A methionine, the middle one of three set close together in the sequence, is the most distinctive residue of this site. The target is a copper-binding protein, possibly just one domain of it, and the binder is a helical minibinder of 78 residues. Every structure and binding effect here is a computer prediction, with nothing measured.

Target sequence: MKSLIKLTLATALAIGTVSGAFAQEFTKATVKKVDAKAKKVTLIHEELKSLEMPAMTMVFRVQDDAILEKLKEGANVEFVAERVNGKLTVTQVK

Starting binder: SFAIAQLMKLLVKAMDKVAEHPEKAKEYVSEVRRYAKEHNMPGKVQSLIEKALKNADDQLEVQETLLEVYQELRRLQQ

Predicted complex (target, then binder):
């Protein structure tokens, strides 16, 4: 008596895995103020669904200097924010 | 509820104002506190507002605490 092995299910799972790997959602904002010494940025941002924030003006911590260098006052950017150690933090800018 | 929706709008305005004028944060949070008291908001909502007032000297902390109030109100509307 031999067990039947179905490779088709493994292929479907691999395809589903790729489809489920959506990129993080970036949010549009205008950089209103940069405080480089304090590593803070003030953003006028569109709805931030991941944090349940409406469109508003908010101050965020900036995770590191590489991200900080991408934030120029007056620029339009797309960003990701999340809680890092309980603090609202910009973790990606493009 | 109308009162909850109005307080949520007031909170967004307060966070906007704290971003612009952090030195006036106590004034902005006091306006939020008054509305919440006048409309008998739940104790958890009022306690979070008192926490925001206590932290009003720290721009990041007061904004994050006001956001917690907003999120709690949004949950109550569901």
């Amino acid at each position: 008596m031999k067990s039947l092995i179905k490779l088709t299910l493994a292929t479907a799972l691999a395809i589903g895995t790729v489809s489920g790997a959506f990129a993080q959602e970036f949010t549009k904002a205008t950089v209103k103020k940069v405080d480089a010494k304090a590593k803070k940025v003030t953003l006028i941002h569109e709805e931030l669904k991941s944090l349940e924030m409406p469109a508003m003006t908010m101050v965020f911590r900036v995770q590191d200097d590489a991200i900080l260098e991408k934030l120029k006052e007056g620029a339009n950017v797309e960003f990701v924010a999340e809680r890092v150690n309980g603090k609202l933090t910009v973790t990606q800018v493009k | 509820s109308f009162a909850i929706a109005q307080l949520m709008k007031l909170l967004v305005k307060a966070m906007d104002k704290v971003a612009e004028h952090p030195e006036k944060a106590k004034e902005y949070v006091s306006e939020v506190r008054r509305y919440a008291k006048e409309h008998n908001m739940p104790g958890k909502v009022q306690s979070l507002i008192e926490k925001a007032l206590k932290n009003a000297d720290d721009q990041l902390e007061v904004q994050e605490t006001l956001l917690e109030v907003y999120q709690e109100l949004r949950r109550l509307q569901q």

That methionine is the target's M56, which begins a strand continuing through T57, M58, V59 and F60. The loop before it carries M53 and P54, while K32, K40 and K87 supply positive charge nearby. The binder meets this surface with helices 1 and 4. Each design makes one mutation in the running best, which at first is the starting binder.

## Design 1: Y70→R

Y70→R is predicted to render the binder far less potent at binding the target. Tyrosine on helix 4 rests against the target's P54, and arginine still reaches it. Elsewhere, though, the binder's Q59 and Q71 lose hydrogen bonds to the target's K40 and L51 backbone, and its E64 leaves the target's L88. Aromatic rings stack well on proline, so a flexible, charged chain probably seats the helix less securely. Tyrosine stays.

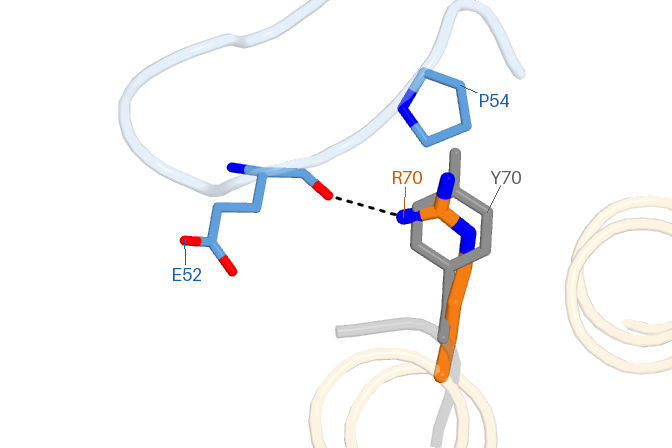
Y70→R near the target's E52 and P54, with the old side chain in gray, the new one in orange and target residues in blue. Dashes in these pictures mark polar contacts in a single prediction; the discussion ignores those that don't recur across predictions.

## Design 2: D16→E

D16→E is likely, relative to the running best, beneficial for binding the target. Aspartate on helix 1 hydrogen bonds to the backbone of the target's T57. Glutamate keeps that bond and also lies against M56 and T57, presumably thanks to its extra methylene.

The binder's V12 now meets the target's M56, and its M15 and A19 meet M58, although A19 leaves T57 and E64 leaves L88. Helix 1 seems to settle more fully onto the methionines. This becomes the running best.

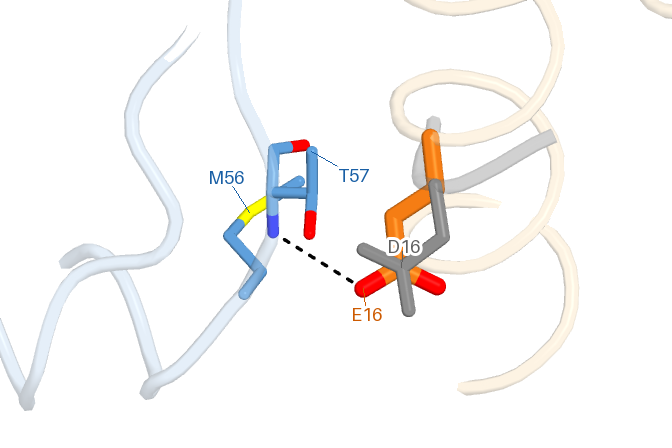
D16→E beside the target's M56 and T57.

## Design 3: Q78→N

With Q78→N in place, predicted binding is about the same as for the running best. This is the binder's last residue, and neither amide makes lasting contact with the target. The binder's L60 slips off the target's F60 at no apparent cost. The mutation is not kept.

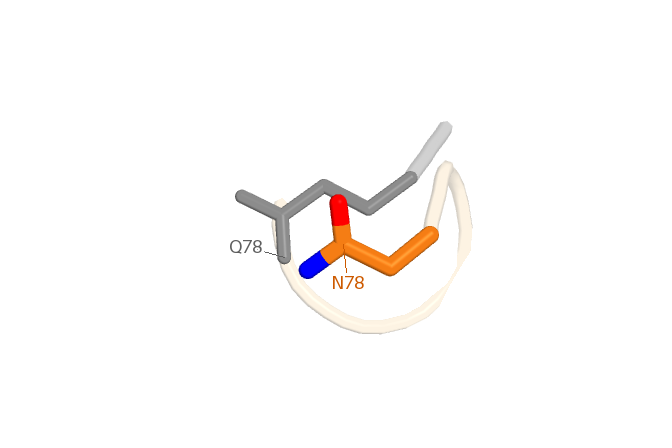
Q78→N, with no target residue close enough to be drawn.

## Design 4: V12→S

V12→S renders the binder less potent in the prediction. Valine on helix 1 sits against the target's M56, whereas serine only grazes M56 and P54. A small hydroxyl side chain is a poor partner for those nonpolar groups, so lost hydrophobic packing is the likely cause. Valine stays.

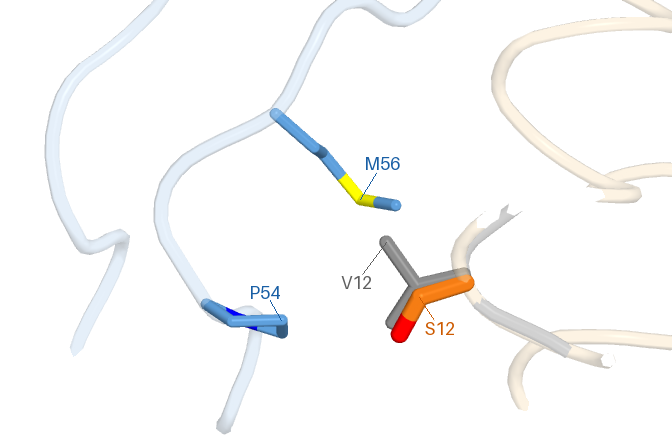
V12→S next to the target's P54 and M56.

## Design 5: D58→E

D58→E is likely neutral for binding, relative to the running best. The binder's loop aspartate forms a salt bridge with the target's K87, while glutamate finds no stable partner. Meanwhile, the binder's E64 gains contact with the target's K87 and L88, including a hydrogen bond to the L88 backbone. Either this compensates or the bridge is worth little. The running best is unchanged.

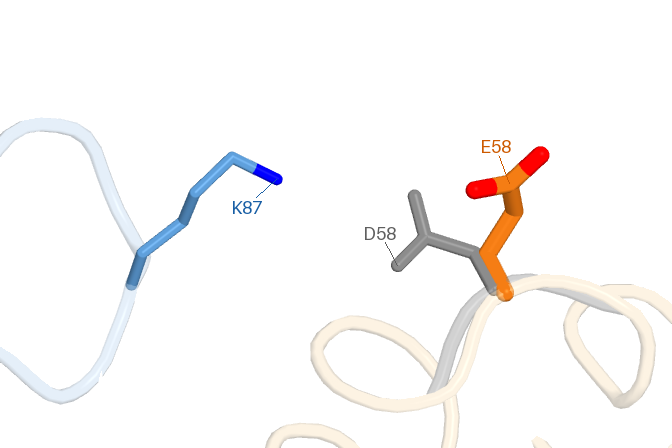
D58→E near the target's K87.

## Design 6: R75→D

With R75→D in place, modelled binding roughly matches the running best. Arginine, late in helix 4, has no persistent contact with the target. Aspartate puts a negative charge near the target's E52, and the binder's L60 loses the target's F60. You might expect repulsion to hurt, but water probably screens it at this edge. The mutation is dropped.

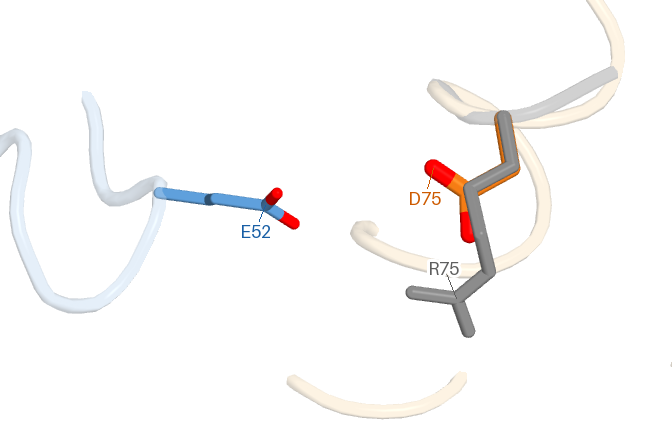
R75→D near the target's E52.

## Design 7: Q59→Y

Q59→Y is expected to leave the binder neither more nor less potent. Glutamine at the start of helix 4 hydrogen bonds to the target's K40 and leans on V59, and tyrosine keeps only the V59 contact. The binder's E64 gains the target's K87 and L88, while its A19 and L60 lose M58 and F60 respectively. These changes seem to even out, and glutamine stays.

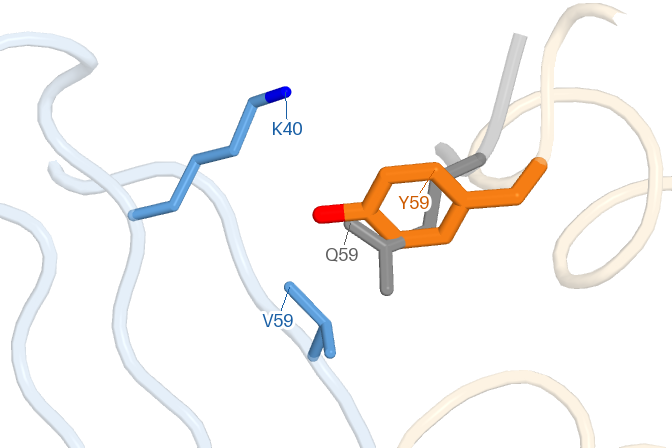
Q59→Y beside the target's K40 and V59.

## Design 8: E16→Y

Against the running best, E16→Y is likely neutral for binding. Tyrosine still lies on the target's T57, but trades glutamate's backbone hydrogen bond and M56 contact for a hydrogen bond to K32. The binder's V12, A19 and L60 also lose their respective contacts with the target's M56, M58 and F60. The new bond may offset some of this, but the contacts don't fully explain the tie. Glutamate stays.

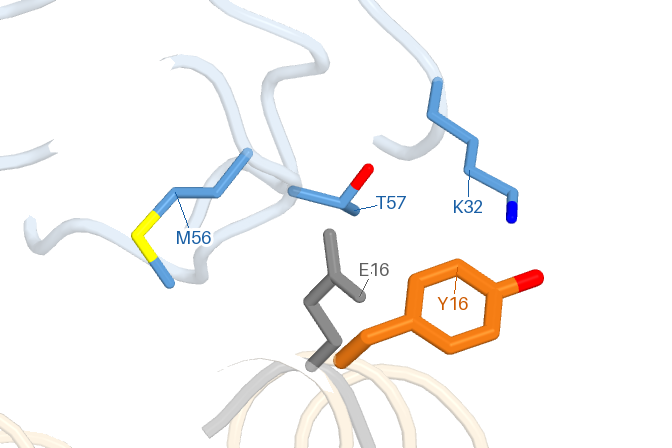
E16→Y among the target's K32, M56 and T57.

## Design 9: E20→N

With E20→N in place, computed binding is about level with the running best. On helix 1, a salt bridge to the target's K32 becomes a hydrogen bond to the same lysine. A neutral polar partner appears to be enough, perhaps because exposed ion pairs gain little over staying hydrated. The mutation is not carried forward.

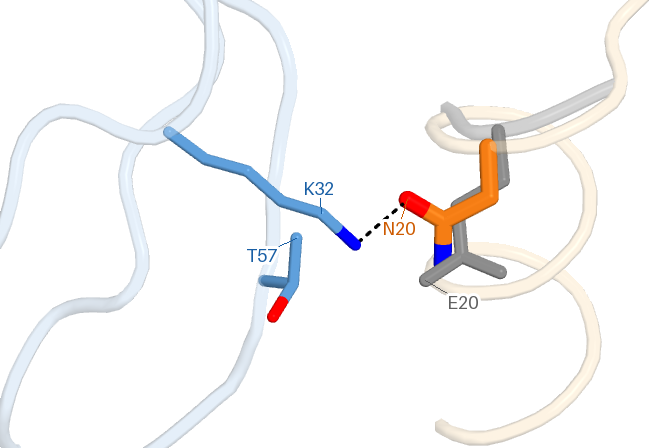
E20→N near the target's K32 and T57.

## Design 10: R75→G

R75→G makes the binder no more and no less potent, as modelled. Neither arginine nor glycine holds on to the target. Glycine tends to destabilize helices, but this close to the chain's end that may matter little. Arginine stays.

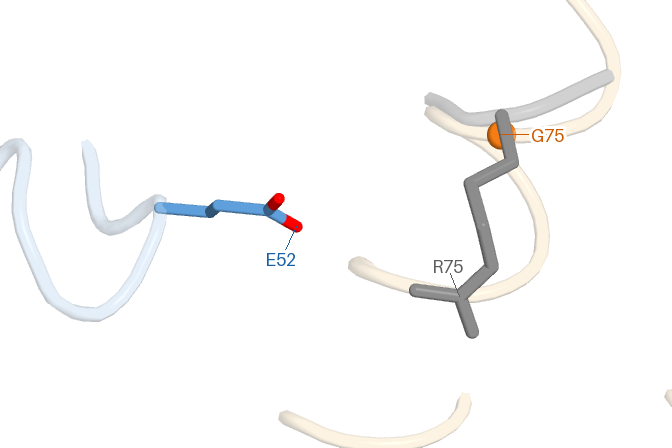
R75→G near the target's E52.

## Design 11: R74→Q

R74→Q is likely neutral for binding when set against the running best. Arginine on helix 4 hydrogen bonds to the backbone of the target's E52, which the shorter glutamine only brushes. The binder's L60 also comes off the target's F60. Neither contact appears essential, and the running best stands.

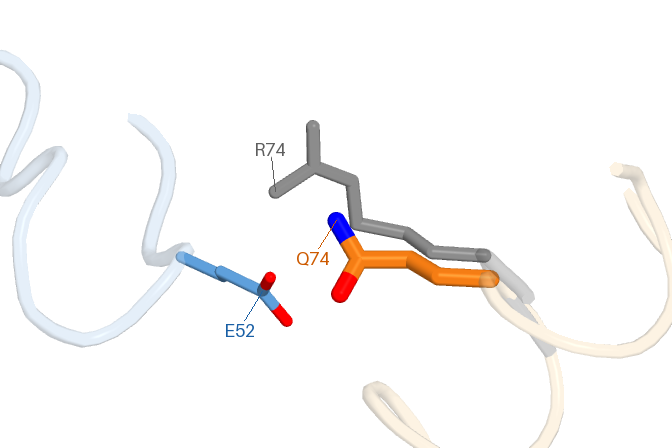
R74→Q beside the target's E52.

## Design 12: E16→Q

With E16→Q in place, binding is predicted to be much the same as for the running best. Glutamine reproduces glutamate's packing on the target's M56 and T57 and its bond to the T57 backbone. Since tyrosine also ties, the advantage over aspartate probably comes from enough length to lie against T57, rather than from charge. Glutamate is retained.

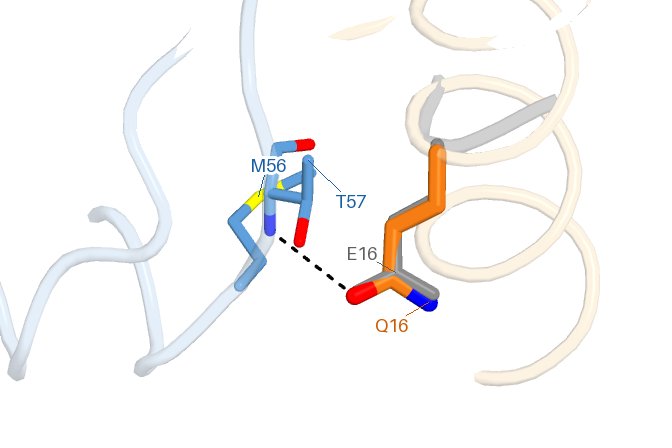
E16→Q against the target's M56 and T57.

## Design 13: Q59→F

Q59→F leaves the binder's predicted potency essentially unchanged. Phenylalanine keeps the contact with the target's V59 but cannot hydrogen bond to K40. The binder's E64 picks up the target's L88, while its A19, L60 and Q71 lose M58, F60 and R83 respectively. As with tyrosine, a ring seems to bring no net benefit, so glutamine stays.

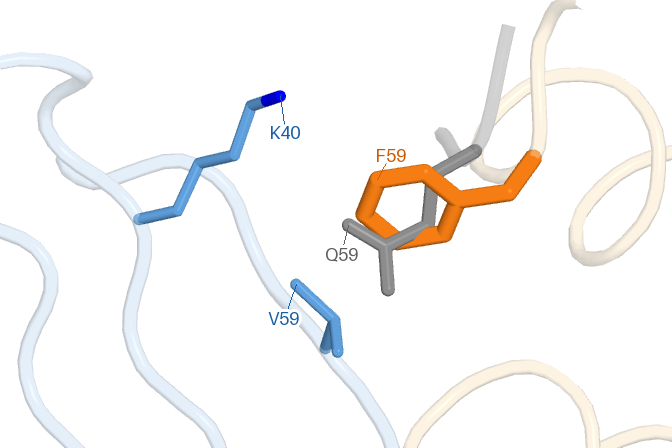
Q59→F beside the target's K40 and V59.

## Design 14: E68→S

Relative to the running best, E68→S is likely neutral for binding. Glutamate on helix 4 has no regular partner on the target, and serine merely skims the target's R83. There seems to be little to lose here, and the mutation is not kept.

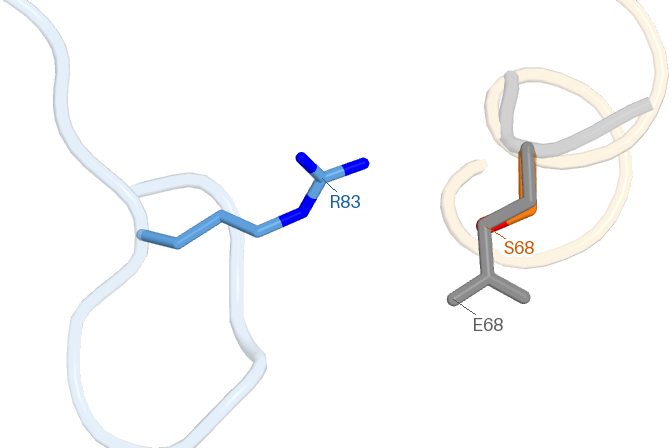
E68→S near the target's R83.

## Design 15: Q63→V

With Q63→V in place, predicted binding is stronger than for the running best. Glutamine on helix 4 touches the target's M58 and hydrogen bonds to the V59 backbone. Valine gives up that bond and nestles against both M58 and V59.

Helix 1 gains too, with the binder's V12, A19 and E20 reaching the target's P54, V59 and T57 respectively. A compact nonpolar side chain plausibly suits this greasy patch and lets both helices fit more closely. This becomes the running best, carrying E16 and V63.

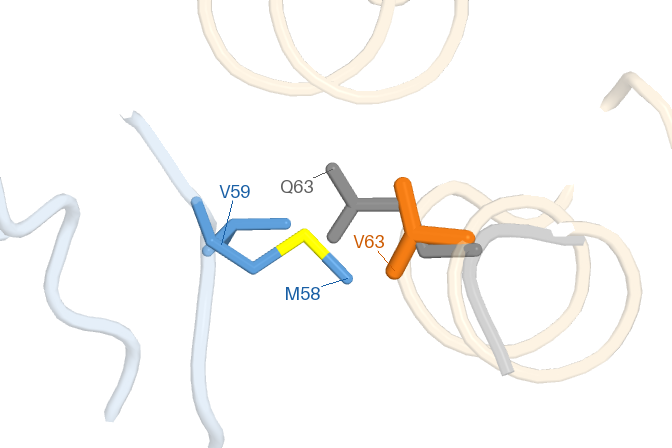
Q63→V against the target's M58 and V59.

## Design 16: Q59→D

Q59→D is predicted to render the binder neither more nor less potent. Aspartate turns the hydrogen bond with the target's K40 into a salt bridge but gives up V59. The binder's V12, E20 and R74 also lose packing against the target's P54, T57 and E52 respectively. Amide, aromatic and acidic side chains all fare alike, suggesting a permissive position. Glutamine stays.

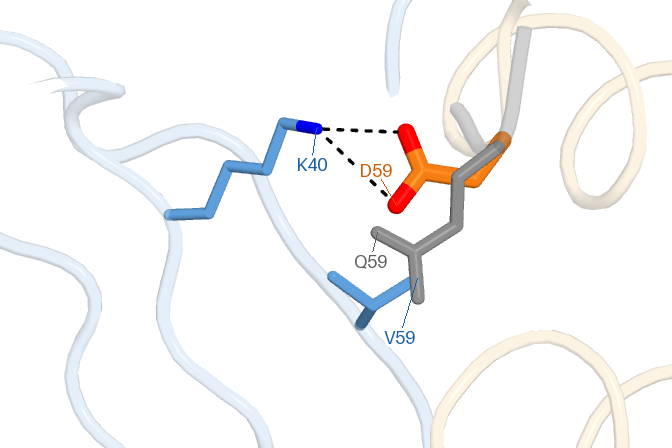
Q59→D beside the target's K40 and V59.

## Design 17: E61→A

E61→A is likely neutral for binding, compared with the running best. Alanine removes helix 4's salt bridge to the target's K87 and makes no lasting contact in its place. As with the binder's D58, an individual ion pair to this lysine looks dispensable. The mutation is dropped.

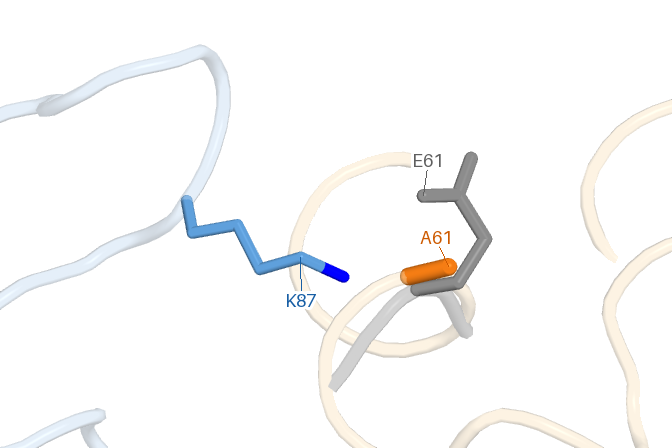
E61→A near the target's K87.

## Design 18: V63→W

With V63→W in place, binding is predicted to be far weaker than for the running best. Tryptophan touches the target's M58 and V59, as valine does. However, the binder's E16 loses both its packing and its backbone hydrogen bond at the target's T57, and its A19 comes off M58. The bulky indole probably props helix 1 away from the strand, so size matters as well as hydrophobicity. Valine stays.

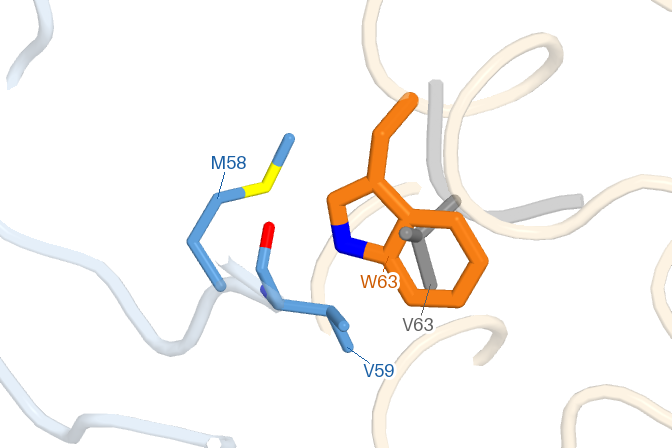
V63→W against the target's M58 and V59.

## The overall best

The best design combines D16→E and Q63→V. It is predicted to bind far better than the starting binder, and its interface is modelled with confidence.

Final binder: SFAIAQLMKLLVKAMEKVAEHPEKAKEYVSEVRRYAKEHNMPGKVQSLIEKALKNADDQLEVVETLLEVYQELRRLQQ

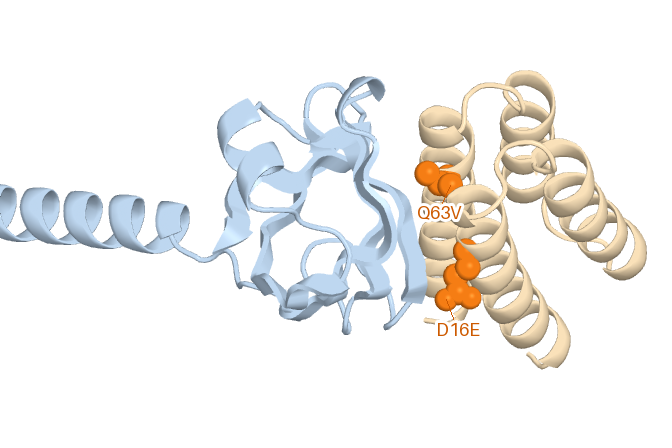
The whole final complex, with the target in pale blue, the binder in pale orange and the side chains that differ from the start as orange spheres.

## What this target wants

The predictions favor close packing along the target's P54 to V59 stretch. On the binder, that means a compact hydrophobe such as valine at 63 for the target's M58 and V59, a nonpolar side chain at 12 for P54 and M56, and tyrosine at 70 for P54. Position 16 does best with something longer than aspartate that can lie against the target's T57, with glutamate, glutamine and tyrosine faring alike. The binder's M15, A19, L60 and L67 complete the nonpolar face, though none is mutated here.

The surrounding polar positions are more forgiving. Single changes at the binder's 20, 58, 59, 61, 68, 74, 75 and 78 barely move predicted binding, even when they make or break a salt bridge. What the predictions disfavor is tryptophan's bulk at 63, a small polar residue like serine at 12, and trading the ring at 70 for arginine.